# A nanobody interface on CMRF35-like molecule 8

A tryptophan, flanked by a lysine and a glycine in a loop that also carries two aspartates, was the most distinctive residue of the site studied here. The target was CMRF35-like molecule 8 from Laurasiatheria, and the binder was a nanobody of 122 residues. Every structure and outcome below came from prediction, and no affinity was measured.

Target sequence: MTQQDRASWLPSALALLLLWAPGSWSLSGPRTVTGTVGGSLSVQCQYEEEFTGHVKYWYSDLHKKIVETTKSKREVRRGRVSIRDDPANLTFTVTLDSLTEEDDGTYMCGIDKWGPDPTFQVKVSVFP

Starting nanobody: QVQLQESGGGLVQAGGSLRLSCAASGRTDSTLKMGWFRQAPGKEREFVAAVRLSSGSTYNADSVKGRFTISRDNAKNTVSLQMNSLKPEDTAVYYCAANALDFESGGAYYYWGQGTQVTVSS

A model of the two together, with the target as the first chain:
Amino acid sequence: MTQQDRASWLPSALALLLLWAPGSWSLSGPRTVTGTVGGSLSVQCQYEEEFTGHVKYWYSDLHKKIVETTKSKREVRRGRVSIRDDPANLTFTVTLDSLTEEDDGTYMCGIDKWGPDPTFQVKVSVFP
Amino acid sequence: QVQLQESGGGLVQAGGSLRLSCAASGRTDSTLKMGWFRQAPGKEREFVAAVRLSSGSTYNADSVKGRFTISRDNAKNTVSLQMNSLKPEDTAVYYCAANALDFESGGAYYYWGQGTQVTVSS
């Protein structure tokens, strides 16, 4: 519980420091992806080795929770959207099939952990 | 913006029990986790327990394991903390917290309630 939201209570001696470890806990991916109506697109998010056993998820601003892995399932599909975790490459991939204009929007890939979750925001643009 | 309202605090004798509740309102549909922190006089705020709302997975601090149980009621957007076998050292202000996504700023942030006092007398 460390990133931006606890600065006022951080120990003076310091301990839980967003200040000294933020880059090592980052989640990264493409800032923008594009696709066409009827096609498919994929978003690959990269994570650090400490998160190999953690749940990965894909949320949208409009639809909220879309899909997430579980501790036992590295690949999960919900409708036209799937998520697949690949710990050997420290990535997880979200695939959106049969795109419609309603898929256009702002999304986040993220990782469930104790404390604030690592997230990365992805703009999805869908063209006719 | 998530708004949190705690209830259920009070005075209780050592060995007793108390149940705290926290109701969330506002933009609750992006909330990932809810939980409890506490702060005793002169001490830093410490984590107590949390639950991930999507899965129901729970996290407990070692100091309260076996004695405190966090639970959720997704229909009412509430979490509860059942506190059993209370000790004087559990005396603190208990704060509800929510960790939620904020798509305007692009991150996950904590939101806090105003706190409810729990006092355990010997």

Residues are numbered sequentially along each chain, without an antibody numbering scheme. In the starting model, the binder's F47 and Y59 lay against the tryptophan, target W114, while its K33 and R52 formed salt bridges with the loop's aspartates. On the neighbouring strands, the binder's L32, L101 and F103 covered a patch around target Y57, Y59 and M108. Each round mutated the current lead and was compared with it. All mutated positions belong to the binder.

## The target's tryptophan loop

Round 1 combined R to K at position 52 with Y to M at position 59, both in CDR2, and the pair was predicted to be beneficial. The arginine had packed against target Y57 and D112 and formed salt bridges with D112 and D117. The lysine kept its packing and salt bridge with D112 and now lay against W114. The methionine retained the tyrosine's contact with W114 but gave up its hydrogen bond to D112.

As the pose shifted, the binder's K33 and A50 also reached W114, while F47 lost it. Flexible aliphatic chains may have fitted around the indole ring more closely, although neither mutation could be credited alone. Both were carried forward.

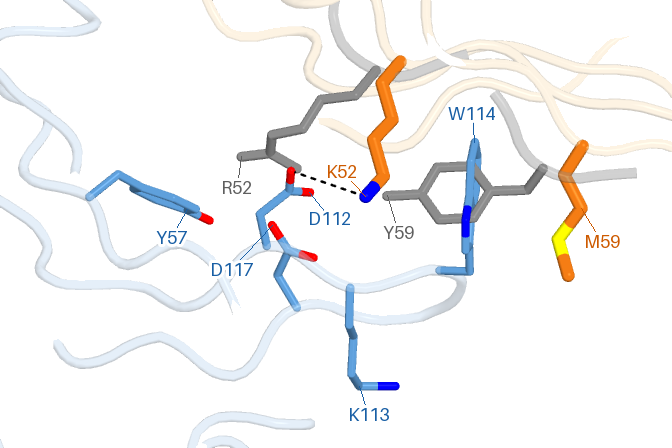
R to K at position 52 and Y to M at position 59, with old side chains in gray, new ones in orange, and target Y57, D112, K113, W114 and D117 in blue. Only one of the repeated predictions is pictured each time, with dashes for its possible hydrogen bonds; the description keeps to bonds found in a majority of the models.

In round 2, N to E at position 99 in CDR3 also ranked better. The asparagine had only grazed target G115 and D117. In a shifted pose, the longer glutamate packed against P116 and hydrogen-bonded to the backbone of D117, and the binder's Y109 gained contact with target R6. The new contacts apparently outweighed the cost of placing a negative charge near D117. This variant became the current lead.

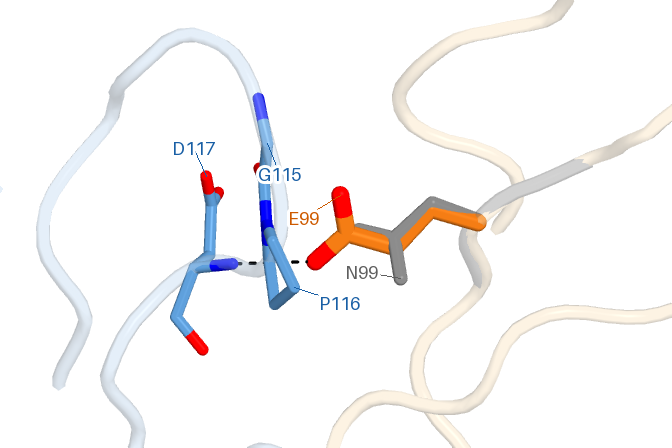
N to E at position 99, beside target G115, P116 and D117.

## The strand face and its margins

Round 3 changed L to D at position 32 in CDR1, which was predicted to be strongly deleterious. The leucine had rested on target Y59 and D117, whereas the variant could not be placed on the target with confidence. An aspartate offers little nonpolar surface to an aromatic ring and would probably be repelled by D117. The leucine was retained.

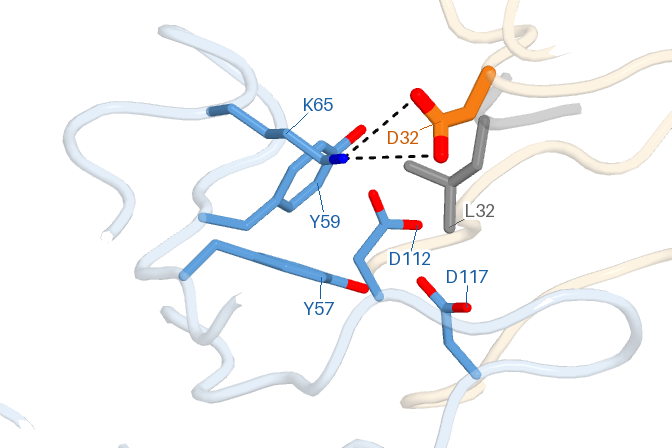
L to D at position 32, with target Y57, Y59, K65, D112 and D117.

Round 4 paired F to Y at position 103 with G to F at position 107, both in CDR3, and by the model the variant was far less likely to bind. The binder's F103 had been nestled among target Y59, S60, D61, T106, Y107 and M108, with a backbone hydrogen bond to Q121. Its G107 had merely brushed M108 and T119. No reliable complex emerged for the variant. The added hydroxyl may have fitted poorly, or the new ring may have disturbed the loop, but the two effects could not be separated and both mutations were dropped.

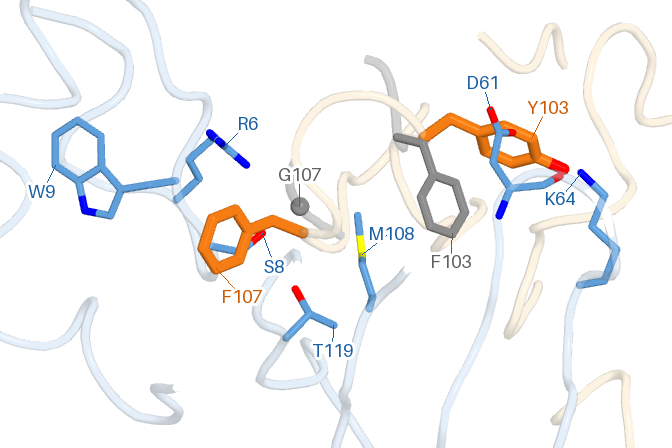
F to Y at position 103 and G to F at position 107, with target residues including D61, K64, M108 and T119.

V to F at position 51 in CDR2 and Y to W at position 109 in CDR3 made up round 5, and together they ranked far worse. The valine had scarcely touched target W114, and the tyrosine had packed against target R6 and L10. Both replacements were larger, so crowding was a possible cause, either inside the nanobody or at the interface. Without a dependable pose, the contacts could not say which, and the current lead stood.

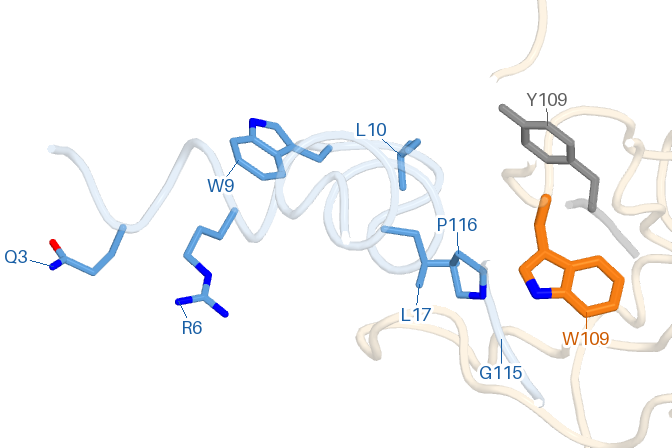
Y to W at position 109, with target residues including R6, W9, L10 and P116.

Round 6 introduced R to Y at position 27 and D to A at position 29, a CDR1 pair predicted to be very harmful. The arginine had made only marginal contact with target D61, while the aspartate had packed against K64 and formed a salt bridge with it. The variant's placement was uncertain. Removing both charges plausibly spoiled the electrostatic match with this target loop, though the share of each was unknown. Neither mutation was kept.

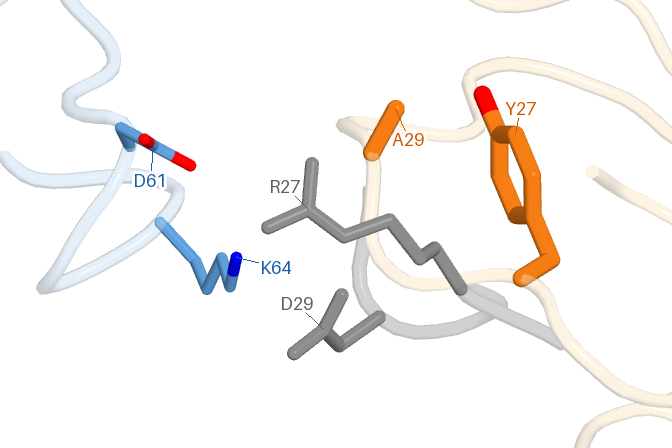
R to Y at position 27 and D to A at position 29, near target D61 and K64.

In round 7, S to V at position 105 in CDR3 was predicted to be neutral. The serine had lightly touched target R6, and the valine found no consistent partner. The binder's Y109 also lost its packing on R6, which suggested that this peripheral contact contributed little. The current lead was unchanged.

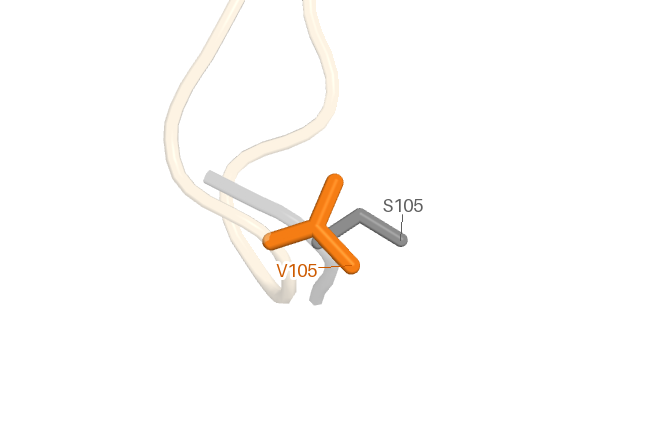
S to V at position 105, with no target residue close enough to be drawn.

Round 8 tested L to P at position 32 and ranked much worse. The leucine's packing on target Y59 and D117 gave way to a complex that could not be modelled confidently. Proline is uncharged, so repulsion could not account for both results at this position. Like aspartate, however, it lacks leucine's nonpolar reach, and it may also have distorted CDR1. Leucine again remained.

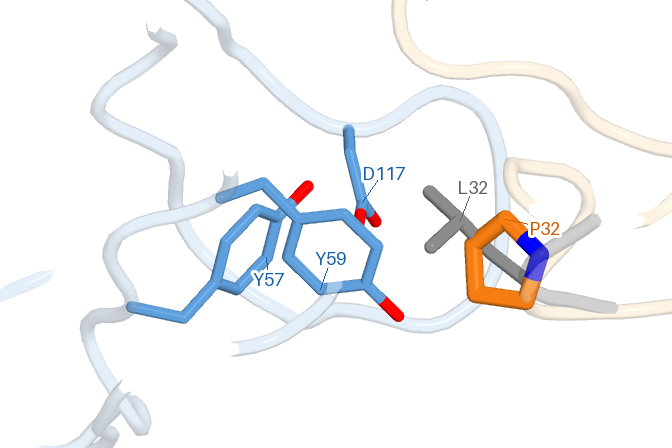
L to P at position 32, with target Y57, Y59 and D117.

## Between the tryptophan loop and the strands

For round 9, A to T at position 108 in CDR3 was predicted to be helpful. The alanine had grazed target R6, D117 and T119, and the threonine was just as loosely associated with P116, D117 and T119. The larger changes lay elsewhere in a shifted pose. The binder's S54 hydrogen-bonded to target E68, its L101 packed against Y57, and its G106 backbone hydrogen-bonded to T119, while its Y109 left R6. The benefit was therefore probably indirect, perhaps through the way CDR3 was seated. The threonine joined the current lead.

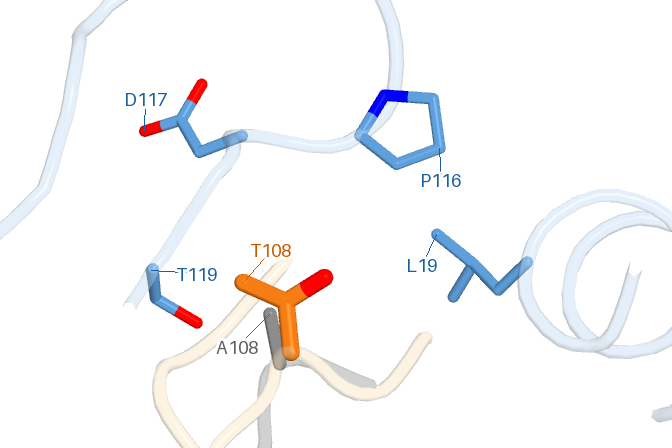
A to T at position 108, near target L19, P116, D117 and T119.

With F to K at position 103, round 10 gave a variant that the model found much less likely to bind. The phenylalanine had filled the patch formed by target Y59, S60, D61, T106, Y107 and M108, and with lysine no credible pose was obtained. Although D61 offered an opposite charge, a flexible, charged chain presumably could not replace a flat nonpolar ring there. This single mutation showed the position to be sensitive in its own right, and it was discarded.

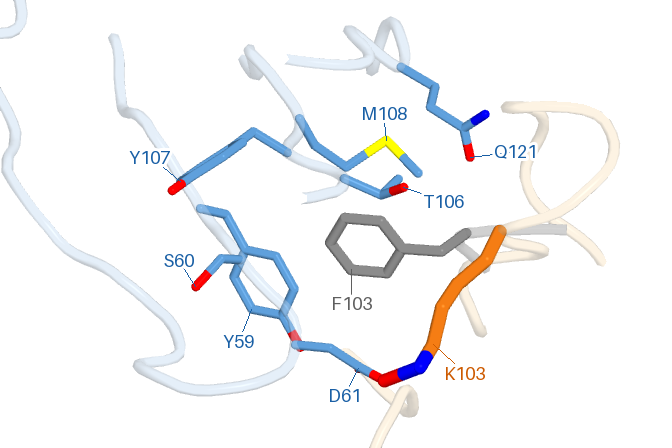
F to K at position 103, among target Y59, S60, D61, T106, Y107, M108 and Q121.

Round 11, T to I at position 108, was predicted to be harmless but brought no gain. Where the threonine had made glancing contacts, the isoleucine packed against target D117 and T119. The pose moved, however, so that the binder's A50 lost W114 and its E99 lost both P116 and the hydrogen bond to the D117 backbone. The gains and losses seemed to cancel, and threonine stayed.

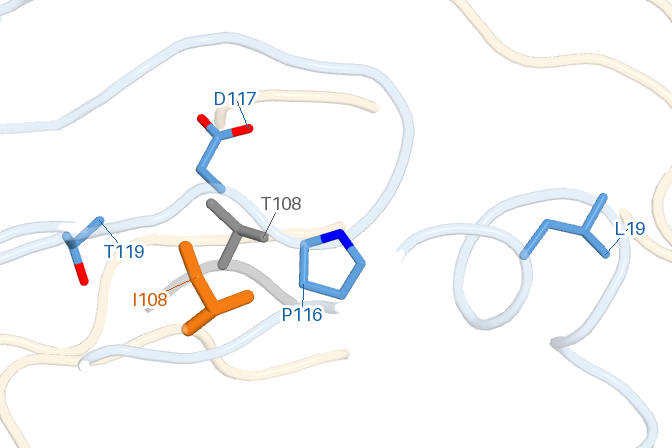
T to I at position 108, near target L19, P116, D117 and T119.

The mutation in round 12, K to W at position 52, was predicted to be markedly deleterious. The lysine had packed along target D112, K113 and W114 and formed a salt bridge with D112. The tryptophan kept only the packing on D112. Elsewhere, the binder's K33 lost its packing on W114 and its L101 lost Y57, which new contacts from F47 to W114 and from S54 to K65 evidently did not offset. Arginine and lysine had both paired with D112, so the loss of positive charge was a likely cause, possibly compounded by the ring's bulk. Lysine was kept.

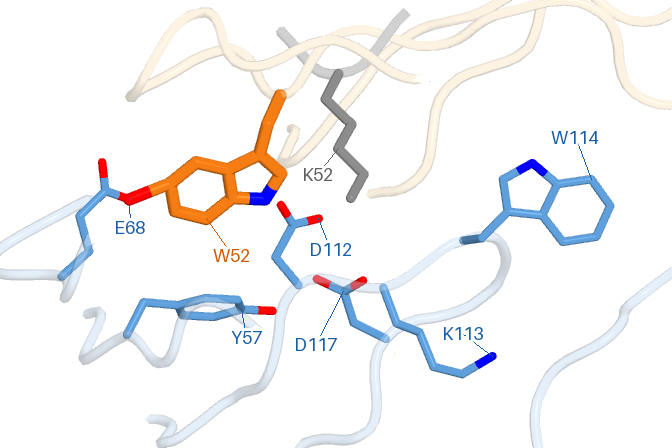
K to W at position 52, with target Y57, E68, D112, K113, W114 and D117.

Round 13 changed G to R at position 107 and made the design more likely to bind, by the model. The glycine had brushed target M108 and T119, and the arginine added only a faint contact with S24. The pose shifted, bringing the binder's framework residue F37 against target W9 and letting its E104 backbone hydrogen-bond to Q121. The arginine's own contacts did not explain the gain, which may have come from this repositioning. It also showed that a large side chain could be accommodated here, despite the result of round 4. The variant became the current lead.

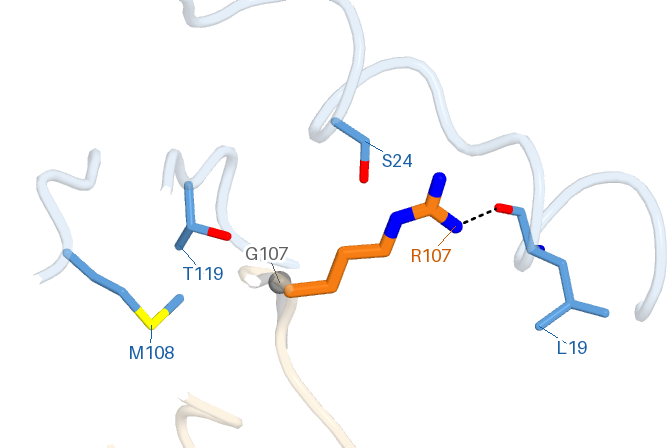
G to R at position 107, near target L19, S24, M108 and T119.

## The CDR3 tyrosines and their surroundings

In round 14, Y to E at position 110 ranked far worse. The tyrosine had lain against target P116, and the glutamate variant had no trustworthy pose. Aromatic rings pack favorably on proline, an interaction that a carboxylate could not reproduce. Further negative charge near an already acidic loop may have added to the penalty. The tyrosine was retained.

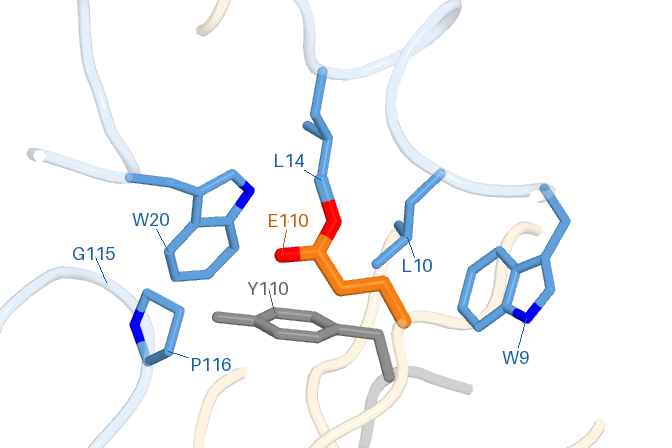
Y to E at position 110, with target residues including W9, L10, G115 and P116.

Round 15 joined T to W at position 108 with Y to F at position 109, and the combination was predicted to be severely harmful. The threonine had sat loosely beside target P116, D117 and T119, and the tyrosine had packed against Q4. The variant could not be positioned with any certainty. Since alanine, threonine and isoleucine had all been accommodated at position 108, tryptophan may have been too large, but an effect of losing the tyrosine hydroxyl could not be excluded. Both mutations were set aside.

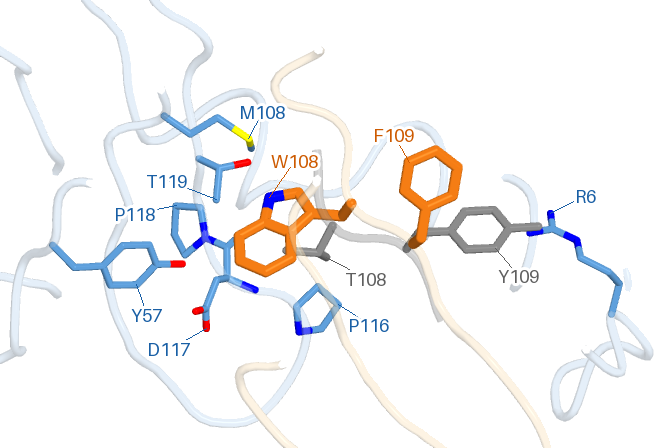
T to W at position 108 and Y to F at position 109, with target residues including R6, P116, D117 and T119.

Y to E at position 111, in round 16, ranked about level with the current lead and was not adopted. Neither side chain contacted the target consistently, and the loss of packing between the binder's L101 and target Y57 carried no evident cost. The substitution that had been so costly in the model at position 110 was thus tolerated one residue along, probably because this side chain lay outside the interface.

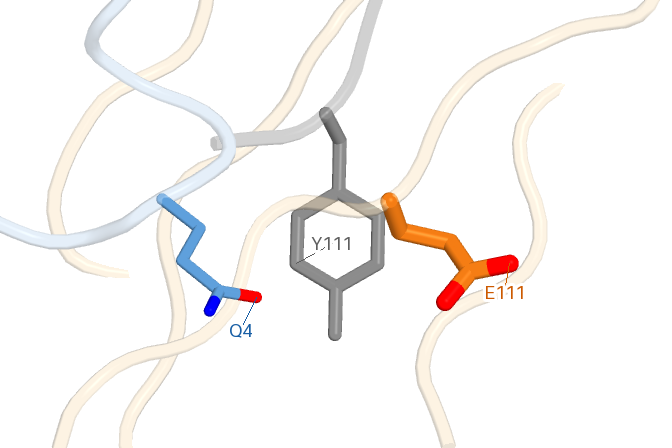
Y to E at position 111, near target Q4.

## The interface as a whole

The best design was the lead established in round 13. It carried R to K at position 52, Y to M at 59, N to E at 99, G to R at 107 and A to T at 108. It ranked far better than the starting nanobody, and its interface was predicted with confidence.

Final nanobody: QVQLQESGGGLVQAGGSLRLSCAASGRTDSTLKMGWFRQAPGKEREFVAAVKLSSGSTMNADSVKGRFTISRDNAKNTVSLQMNSLKPEDTAVYYCAAEALDFESGRTYYYWGQGTQVTVSS

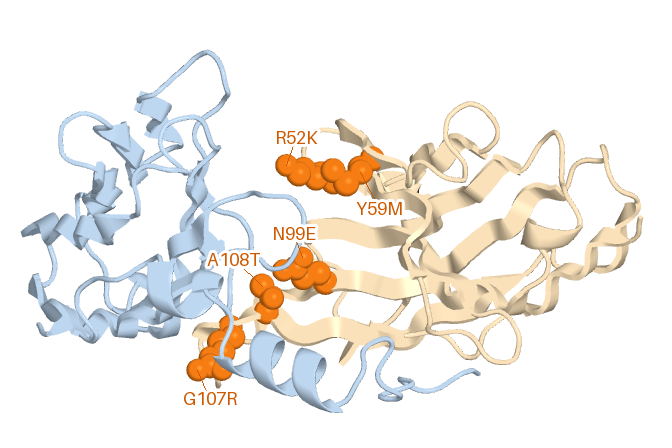
The whole final complex, with the target in pale blue, the binder in pale orange and the side chains that differ from the start as orange spheres.

Around the target's tryptophan loop, the predictions favor a binder that pairs with the aspartates while packing against W114. Lysines at positions 33 and 52 did both, and methionine at 59 added a nonpolar contact, although position 33 was never varied and the mutations at 52 and 59 were adopted together. Target P116 was best served by glutamate at 99, which also reached the D117 backbone, and by tyrosine at 110.

On the strand face, the predictions favor hydrophobic side chains, namely leucine at position 32 and phenylalanine at 103, with the untested L101 alongside. They also favor keeping R27 and D29 opposite target D61 and K64, on evidence from the pair alone. Arginine at 107 and threonine at 108 appeared to help indirectly, while positions 105 and 111 each tolerated the substitution tried.

The predictions weigh against aspartate or proline at 32, tryptophan at 52, lysine at 103 and glutamate at 110. They also discourage the paired aromatic substitutions at 103 and 107, at 51 and 109, and at 108 and 109, although no single member of those pairs could be assigned the loss.